Target, the protein archease from Euryarchaeota: MRKWEHYEHTADIGVRGYGSTLEEAFEAVALGLFDVMVNVKKVEPKECREVEVEEEDLEALLYSFLEELLVLHDMEGLVFGDVKVRIEKTENGYKLKAKACGEVLNPEKHEPKEEVKAITYHDMKIEKLPDGRWMAQFVPDL

Starting nanobody (both chains are numbered sequentially): DVQLVESGGGLVQPGGSLRLSCAASESFRIYRPMAWYRQGPGEQRELVAVIFVSGIIVYADSVKGRFTISRDNAKNMVYLLMSNLRPEDTAVYYCNRGKRSPWGQGTQVTVSS

Predicted complex (target, then binder):
């Protein structure tokens, strides 16, 4: 049920993800982020990375989660096409664990699109929609 | 915005070599992946090589074994050493950190017999 889309936002591209759970919405936003950079549907799950972040609120949690994925891309050239997220409420906020799977960028296979300079809080929203789905969105710095 | 200025292009015979340079402005403070792109006559701009922060390098298949990307983080410089050049390598070469960032004028490489 998870789904992402891109939307226009000034000179950048906004990323919006939907899911039946908060975790699925986070997964969708992560996939939408990588689809800004490559054709994410052509990414095979050849190797995986686990990330763990903890923050006081959901917006900070989304930011830190996406930042960890972007750091892995910038450091190691990984693009992720499969992401699983678990979120737990803690006494001081939220804890997120994720497993992201993909492979090193292959220009012929993955069809490079844009580069992402940074995760931002710009236009960031996380909300439960009237239809019962969760939605998360933000605008990366391209 | 970081400004990137390409240089080192020229006219070269097939089989020849050139070294391209890309200088970043003094305001560049963030280590990021760096890339070379090229655009041939009537063609779309294509990715040639990327060097990631850890030093992992990815090349387009068309240039593997012939081109070498490198960088000097202390000087904010990125290089592209091109060897065994072919006529199909003729293009304007650009250094960039993302397609949405402003493109410089590039540096022309012409491989002609």

All structures and outcomes here are model predictions, and experiments might show something different.

## Design 1

Problem: What happens when the binder takes V58I in CDR2 and G98S in CDR3?

Solution: It ranks far lower than the starting design, which remains the incumbent, or best so far. Binder V58 rested against target P107, and G98 grazed target E115. Both substitutions add bulk, but with no reliable pose for the variant, crowding is only a guess.

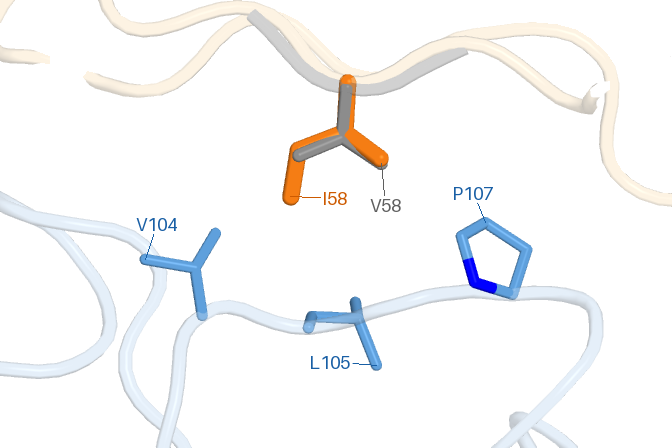
V58I near target V104, L105 and P107, with the old side chain gray, the new one orange and target residues blue. Only one of the repeated predictions is pictured each time, with dashes for its possible hydrogen bonds; the discussion ignores those that don't recur across predictions.

## Design 2

Problem: How does V53M/I56V, both in CDR2, compare with the start?

Solution: It ranks higher and becomes the incumbent. Binder M53 keeps valine's backbone hydrogen bond to target D74 and its packing on D74 and M75, in a helix. The smaller V56 still meets target E76. Elsewhere, binder F52 loses target L105, and binder R100 loses its backbone bond to target E114, so the contacts do not explain the gain.

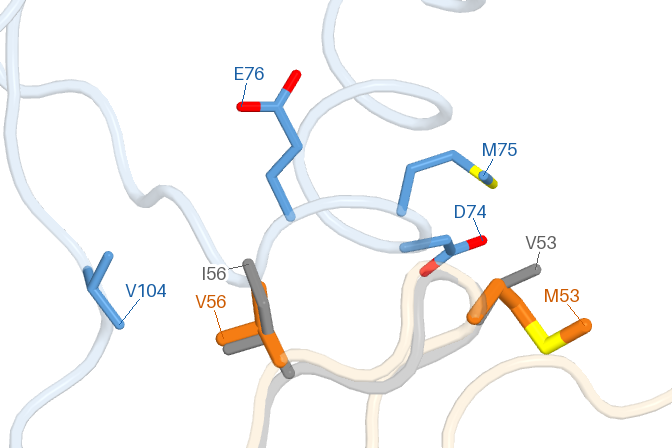
V53M/I56V beside target D74, M75 and E76.

## Design 3

Problem: What follows from M53I in CDR2 with K99E in CDR3?

Solution: The pair is computed to be favorable and is carried forward. Binder I53 makes the same contacts as methionine. K99 only brushed target P112 and K113, and E99 has no lasting partner. Branched isoleucine may steady its loop, or glutamate may better suit the nearby lysine, but neither effect is isolated.

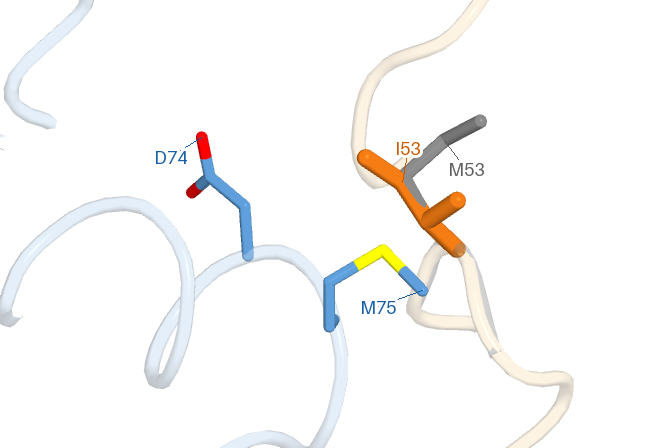
M53I with target D74 and M75.

## Design 4

Problem: Where does P33N/S54G, in CDR1 and CDR2, rank?

Solution: Higher, making it the incumbent. Binder P33 only packed on target D74, whereas N33 hydrogen-bonds to both D74 and E115; a neutral amide can donate to acids without adding charge. G54 gives up serine's bonds and packing with target M75 for a backbone bond to D74.

Elsewhere, binder F52 regains target L105, and the backbone of binder E99 bonds to target E114. Binder R100 leaves target L142 and gains a salt bridge to target E8. The richer polar network plausibly explains the gain.

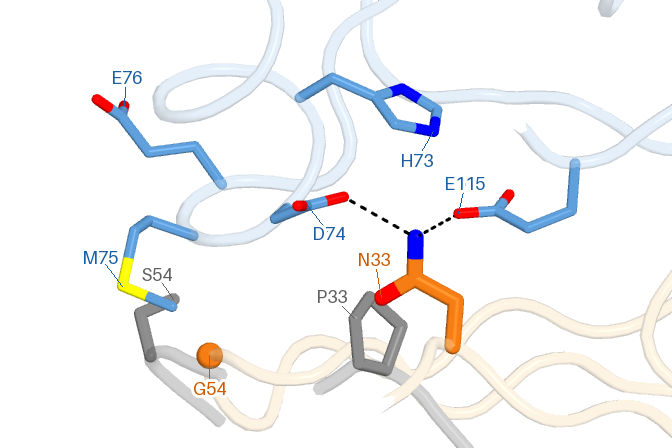
P33N/S54G among target H73, D74, M75 and E115.

## Design 5

Problem: What is the effect of G54S in CDR2 with R100Q in CDR3?

Solution: The result ranks far lower. Binder S54 bonds to the backbone of target D74 and touches M75, but binder I53 loses its own backbone bond to D74. Q100 keeps contact with target I13 and E114, yet lacks arginine's salt bridge to target E8 and bond to the A11 backbone. Either loop could account for the drop.

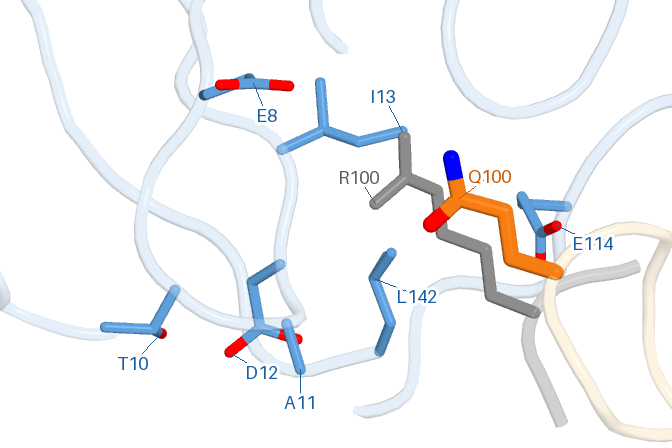
R100Q near target E8, A11, I13 and E114.

## Design 6

Problem: How does the incumbent respond to V56T in CDR2 and G98P in CDR3?

Solution: The computed effect is strongly unfavorable, and no dependable pose emerges. Threonine puts a hydroxyl where binder V56 packed on target E76. Proline restricts the backbone where binder G98 skimmed target E114 and E115. Either might disturb the fit.

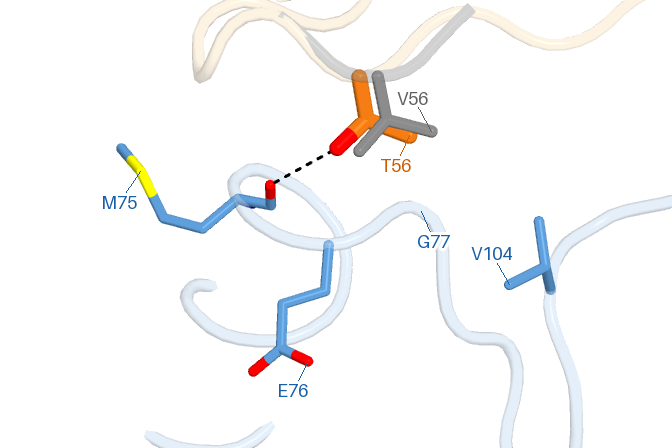
V56T beside target M75, E76 and G77.

## Design 7

Problem: What comes of tryptophan in both CDR2 and CDR3, as F52W/R100W?

Solution: This design falls far below the incumbent, and its placement is uncertain. Binder F52 nestled against target H73, D74, G77 and L105, where a larger ring may not fit. W100 also removes the charge that paired with target E8.

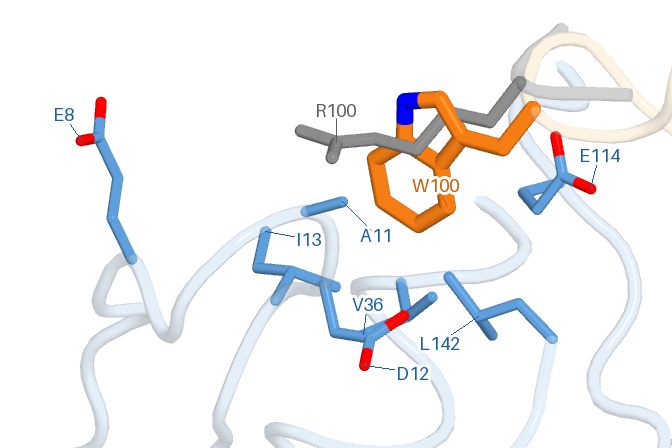
R100W near target E8, A11, I13 and E114.

## Design 8

Problem: Is N33D in CDR1 with R100S in CDR3 favorable?

Solution: It is computed to be very unfavorable. Binder D33 loses asparagine's bonds to target D74 and E115 and sits near E115, which probably repels it. The short S100 bonds to target E114 but misses E8, A11 and I13. Binder E99 also loses its backbone bond to E114.

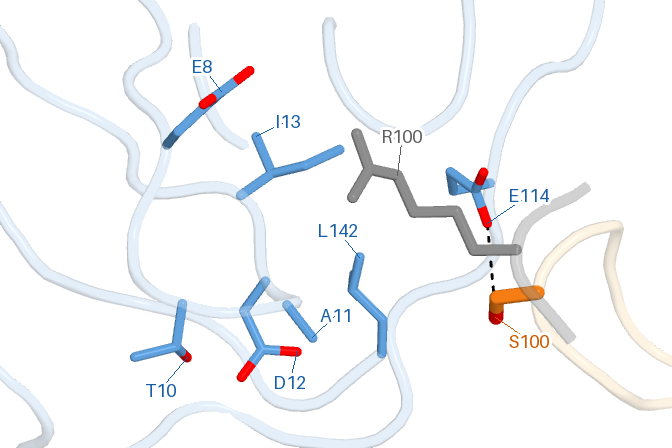
R100S with target E8, A11, I13 and E114.

## Design 9

Problem: How does G98R/R100Y, both in CDR3, fare?

Solution: It ranks lower. Binder R98 packs on target E115, which glycine hardly reached, but forms no salt bridge. Y100 trades all of arginine's contacts for packing on target L142. Moving the positive charge along the loop apparently fails to replace what it did at position 100.

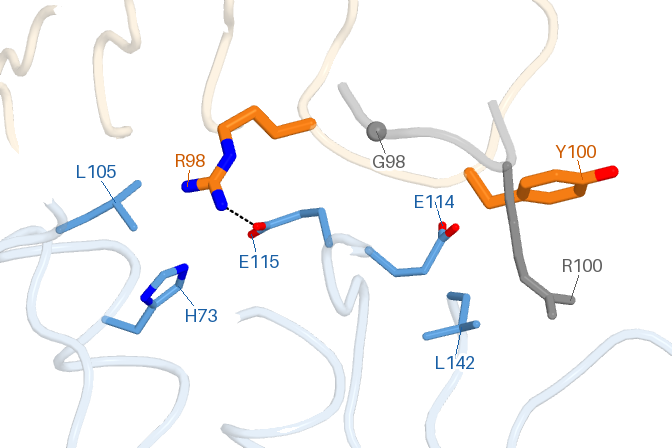
G98R/R100Y near target E114, E115 and L142, with the old binder laid onto the new pose.

## Design 10

Problem: What do two amides in CDR3, E99N/R100Q, do to the ranking?

Solution: It is essentially unchanged, and the incumbent stays. Binder N99 swaps the backbone bond to target E114 for packing on K113 and a bond to its backbone. Q100 drops arginine's contacts, instead bonding to the backbone of target E115 and touching L142. Binder G98 gains a backbone bond to E115, while binder R32 nears the like-charged target K117.

The new bonds seem to compensate, so arginine is replaceable in this setting. Design 5 shared R100Q, which suggests that G54S hurt there or that E99N helps here.

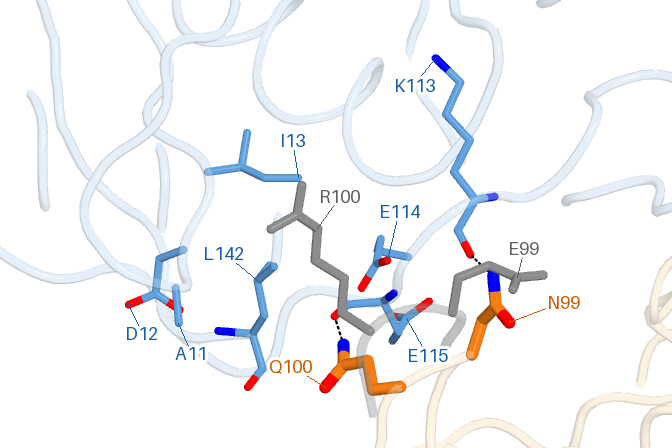
E99N/R100Q near target K113, E114, E115 and L142.

## Design 11

Problem: Where does N33L in CDR1 with R100K in CDR3 place the binder?

Solution: Far lower in the ranking. Binder L33 packs on target E115, but its hydrocarbon side chain cannot hydrogen-bond to either acid. K100 keeps the charge and the bond to target A11, yet loses E8 and I13. Binder I53 also loses its backbone bond to target D74. Binder R32 gains a salt bridge to D74 and a bond to target K117, apparently too little to compensate.

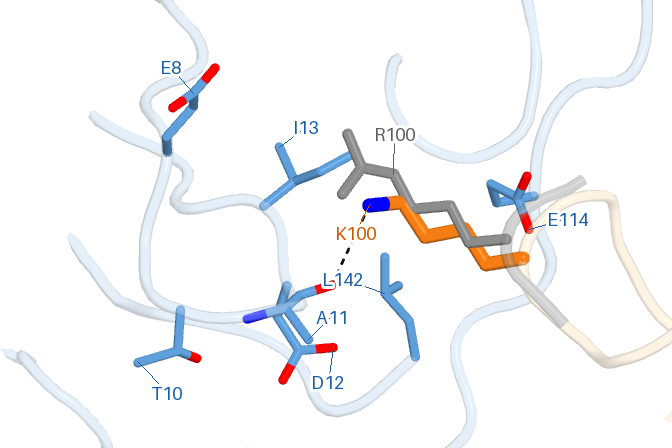
R100K among target E8, A11, E114 and L142.

## Design 12

Problem: What if glycines in CDR2 and CDR3 are replaced, as G54N/G98E?

Solution: The design ranks much lower, without a trustworthy pose. Asparagine may crowd the spot where binder G54 bonded to the backbone of target D74. E98 could be repelled by target E114 and E115.

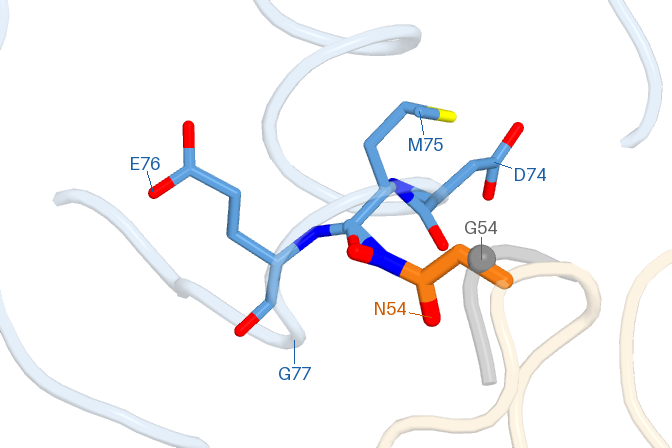
G54N beside target D74, M75 and E76.

## Design 13

Problem: How does G98F/E99R, within CDR3, compare?

Solution: It is computed to be highly unfavorable. Binder F98 adds packing on target L105, E114 and E115, but R99 loses the backbone bond to E114 and scarcely reaches it. Binder R100, though unchanged, loses target E8, I13 and its own backbone bond to E114. The added packing seems to come at the cost of displacing the loop.

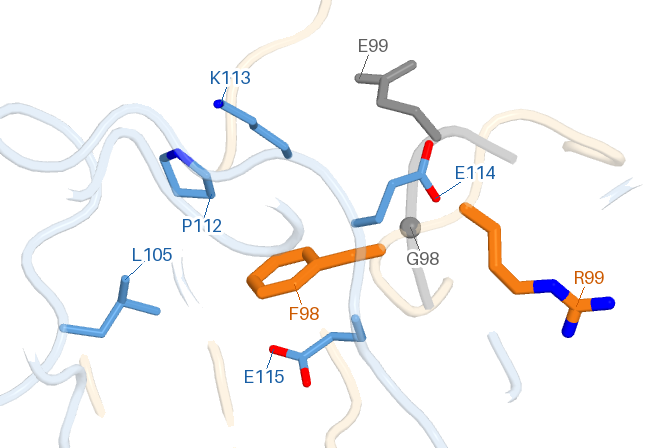
G98F/E99R near target L105, E114 and E115.

## Design 14

Problem: What results from F52K in CDR2 and G98R in CDR3?

Solution: A far lower rank, with no convincing pose. Lysine replaces the binder ring that lay between the target helix and L105 with a flexible, charged chain. G98R still allowed a pose in design 9, casting suspicion on F52K, though the partners differ.

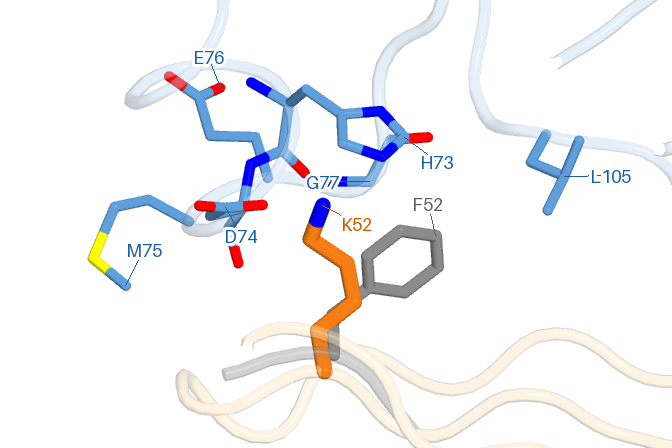
F52K near target H73, D74, G77 and L105, with the variant laid onto the earlier pose.

## Design 15

Problem: How does I53S in CDR2 with R100H in CDR3 rank?

Solution: Lower than the incumbent. Binder S53 bonds to the backbone of target D74 but loses isoleucine's packing and backbone-to-backbone bond. H100 bonds to target A11 and E114 and touches L142, but misses E8 and I13. Binder R97 also approaches the like-charged target K117. Any of these could contribute.

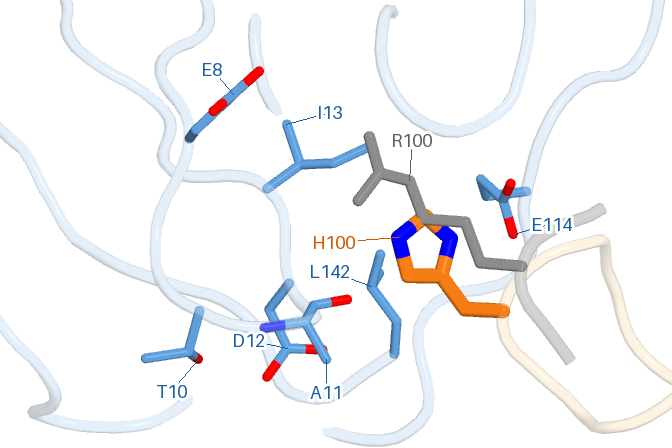
R100H with target E8, A11, E114 and L142.

## Design 16

Problem: What is the outcome of N33T in CDR1 with V56S in CDR2?

Solution: It ranks far lower and cannot be placed reliably. Threonine may be too short to span target D74 and E115 as binder N33 did, and serine offers less surface than binder V56 to target E76.

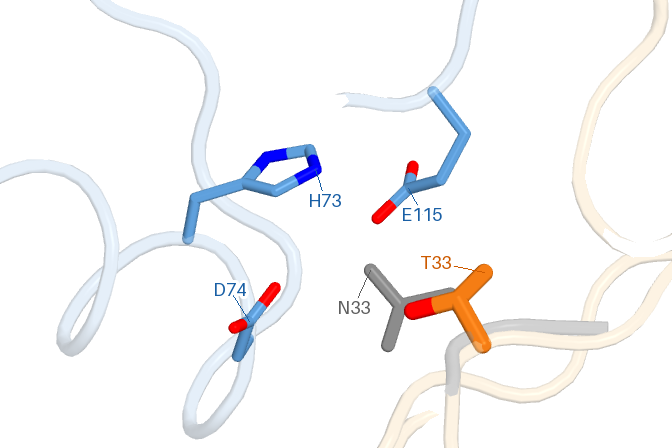
N33T near target H73, D74 and E115, with the variant laid onto the earlier pose.

## What the predictions favor

Design 4 is the best overall. It carries P33N/V53I/S54G/I56V/K99E, ranks far higher than the start and has a confidently predicted interface.

Its sequence: DVQLVESGGGLVQPGGSLRLSCAASESFRIYRNMAWYRQGPGEQRELVAVIFIGGVIVYADSVKGRFTISRDNAKNMVYLLMSNLRPEDTAVYYCNRGERSPWGQGTQVTVSS

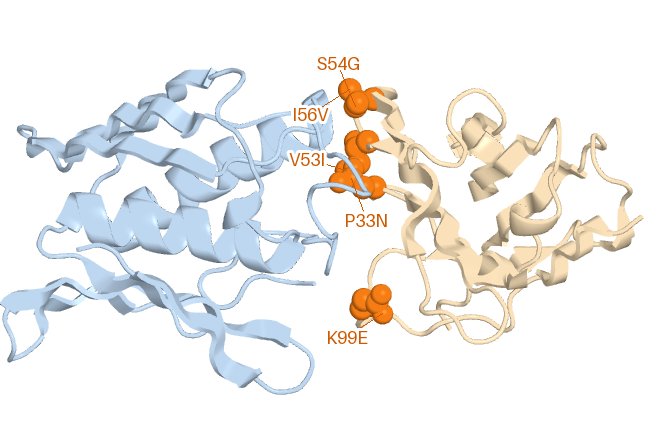
The final complex, with the target pale blue, the binder pale orange and side chains that differ from the start as orange spheres.

Substitutions always came in pairs, so preferences at single positions are inferences. Against the target's H73–G77 stretch, the predictions favor phenylalanine at binder position 52, hydrophobic side chains at 53 and 56, and glycine at 54, with the CDR2 backbone bonding to target D74. Asparagine at binder position 33 links target D74 and E115. Binder L47 and V58 cover target P107, while binder residues 60–62 meet target E108.

In CDR3, the predictions favor glycine at 98, glutamate at 99 and arginine at 100, which reaches target E8, A11, I13 and E114. Amides at 99 and 100 together do about as well. They argue against replacing binder F52 or G98, against acidic or purely hydrocarbon replacements for binder N33, and against small polar side chains at 53 and 56.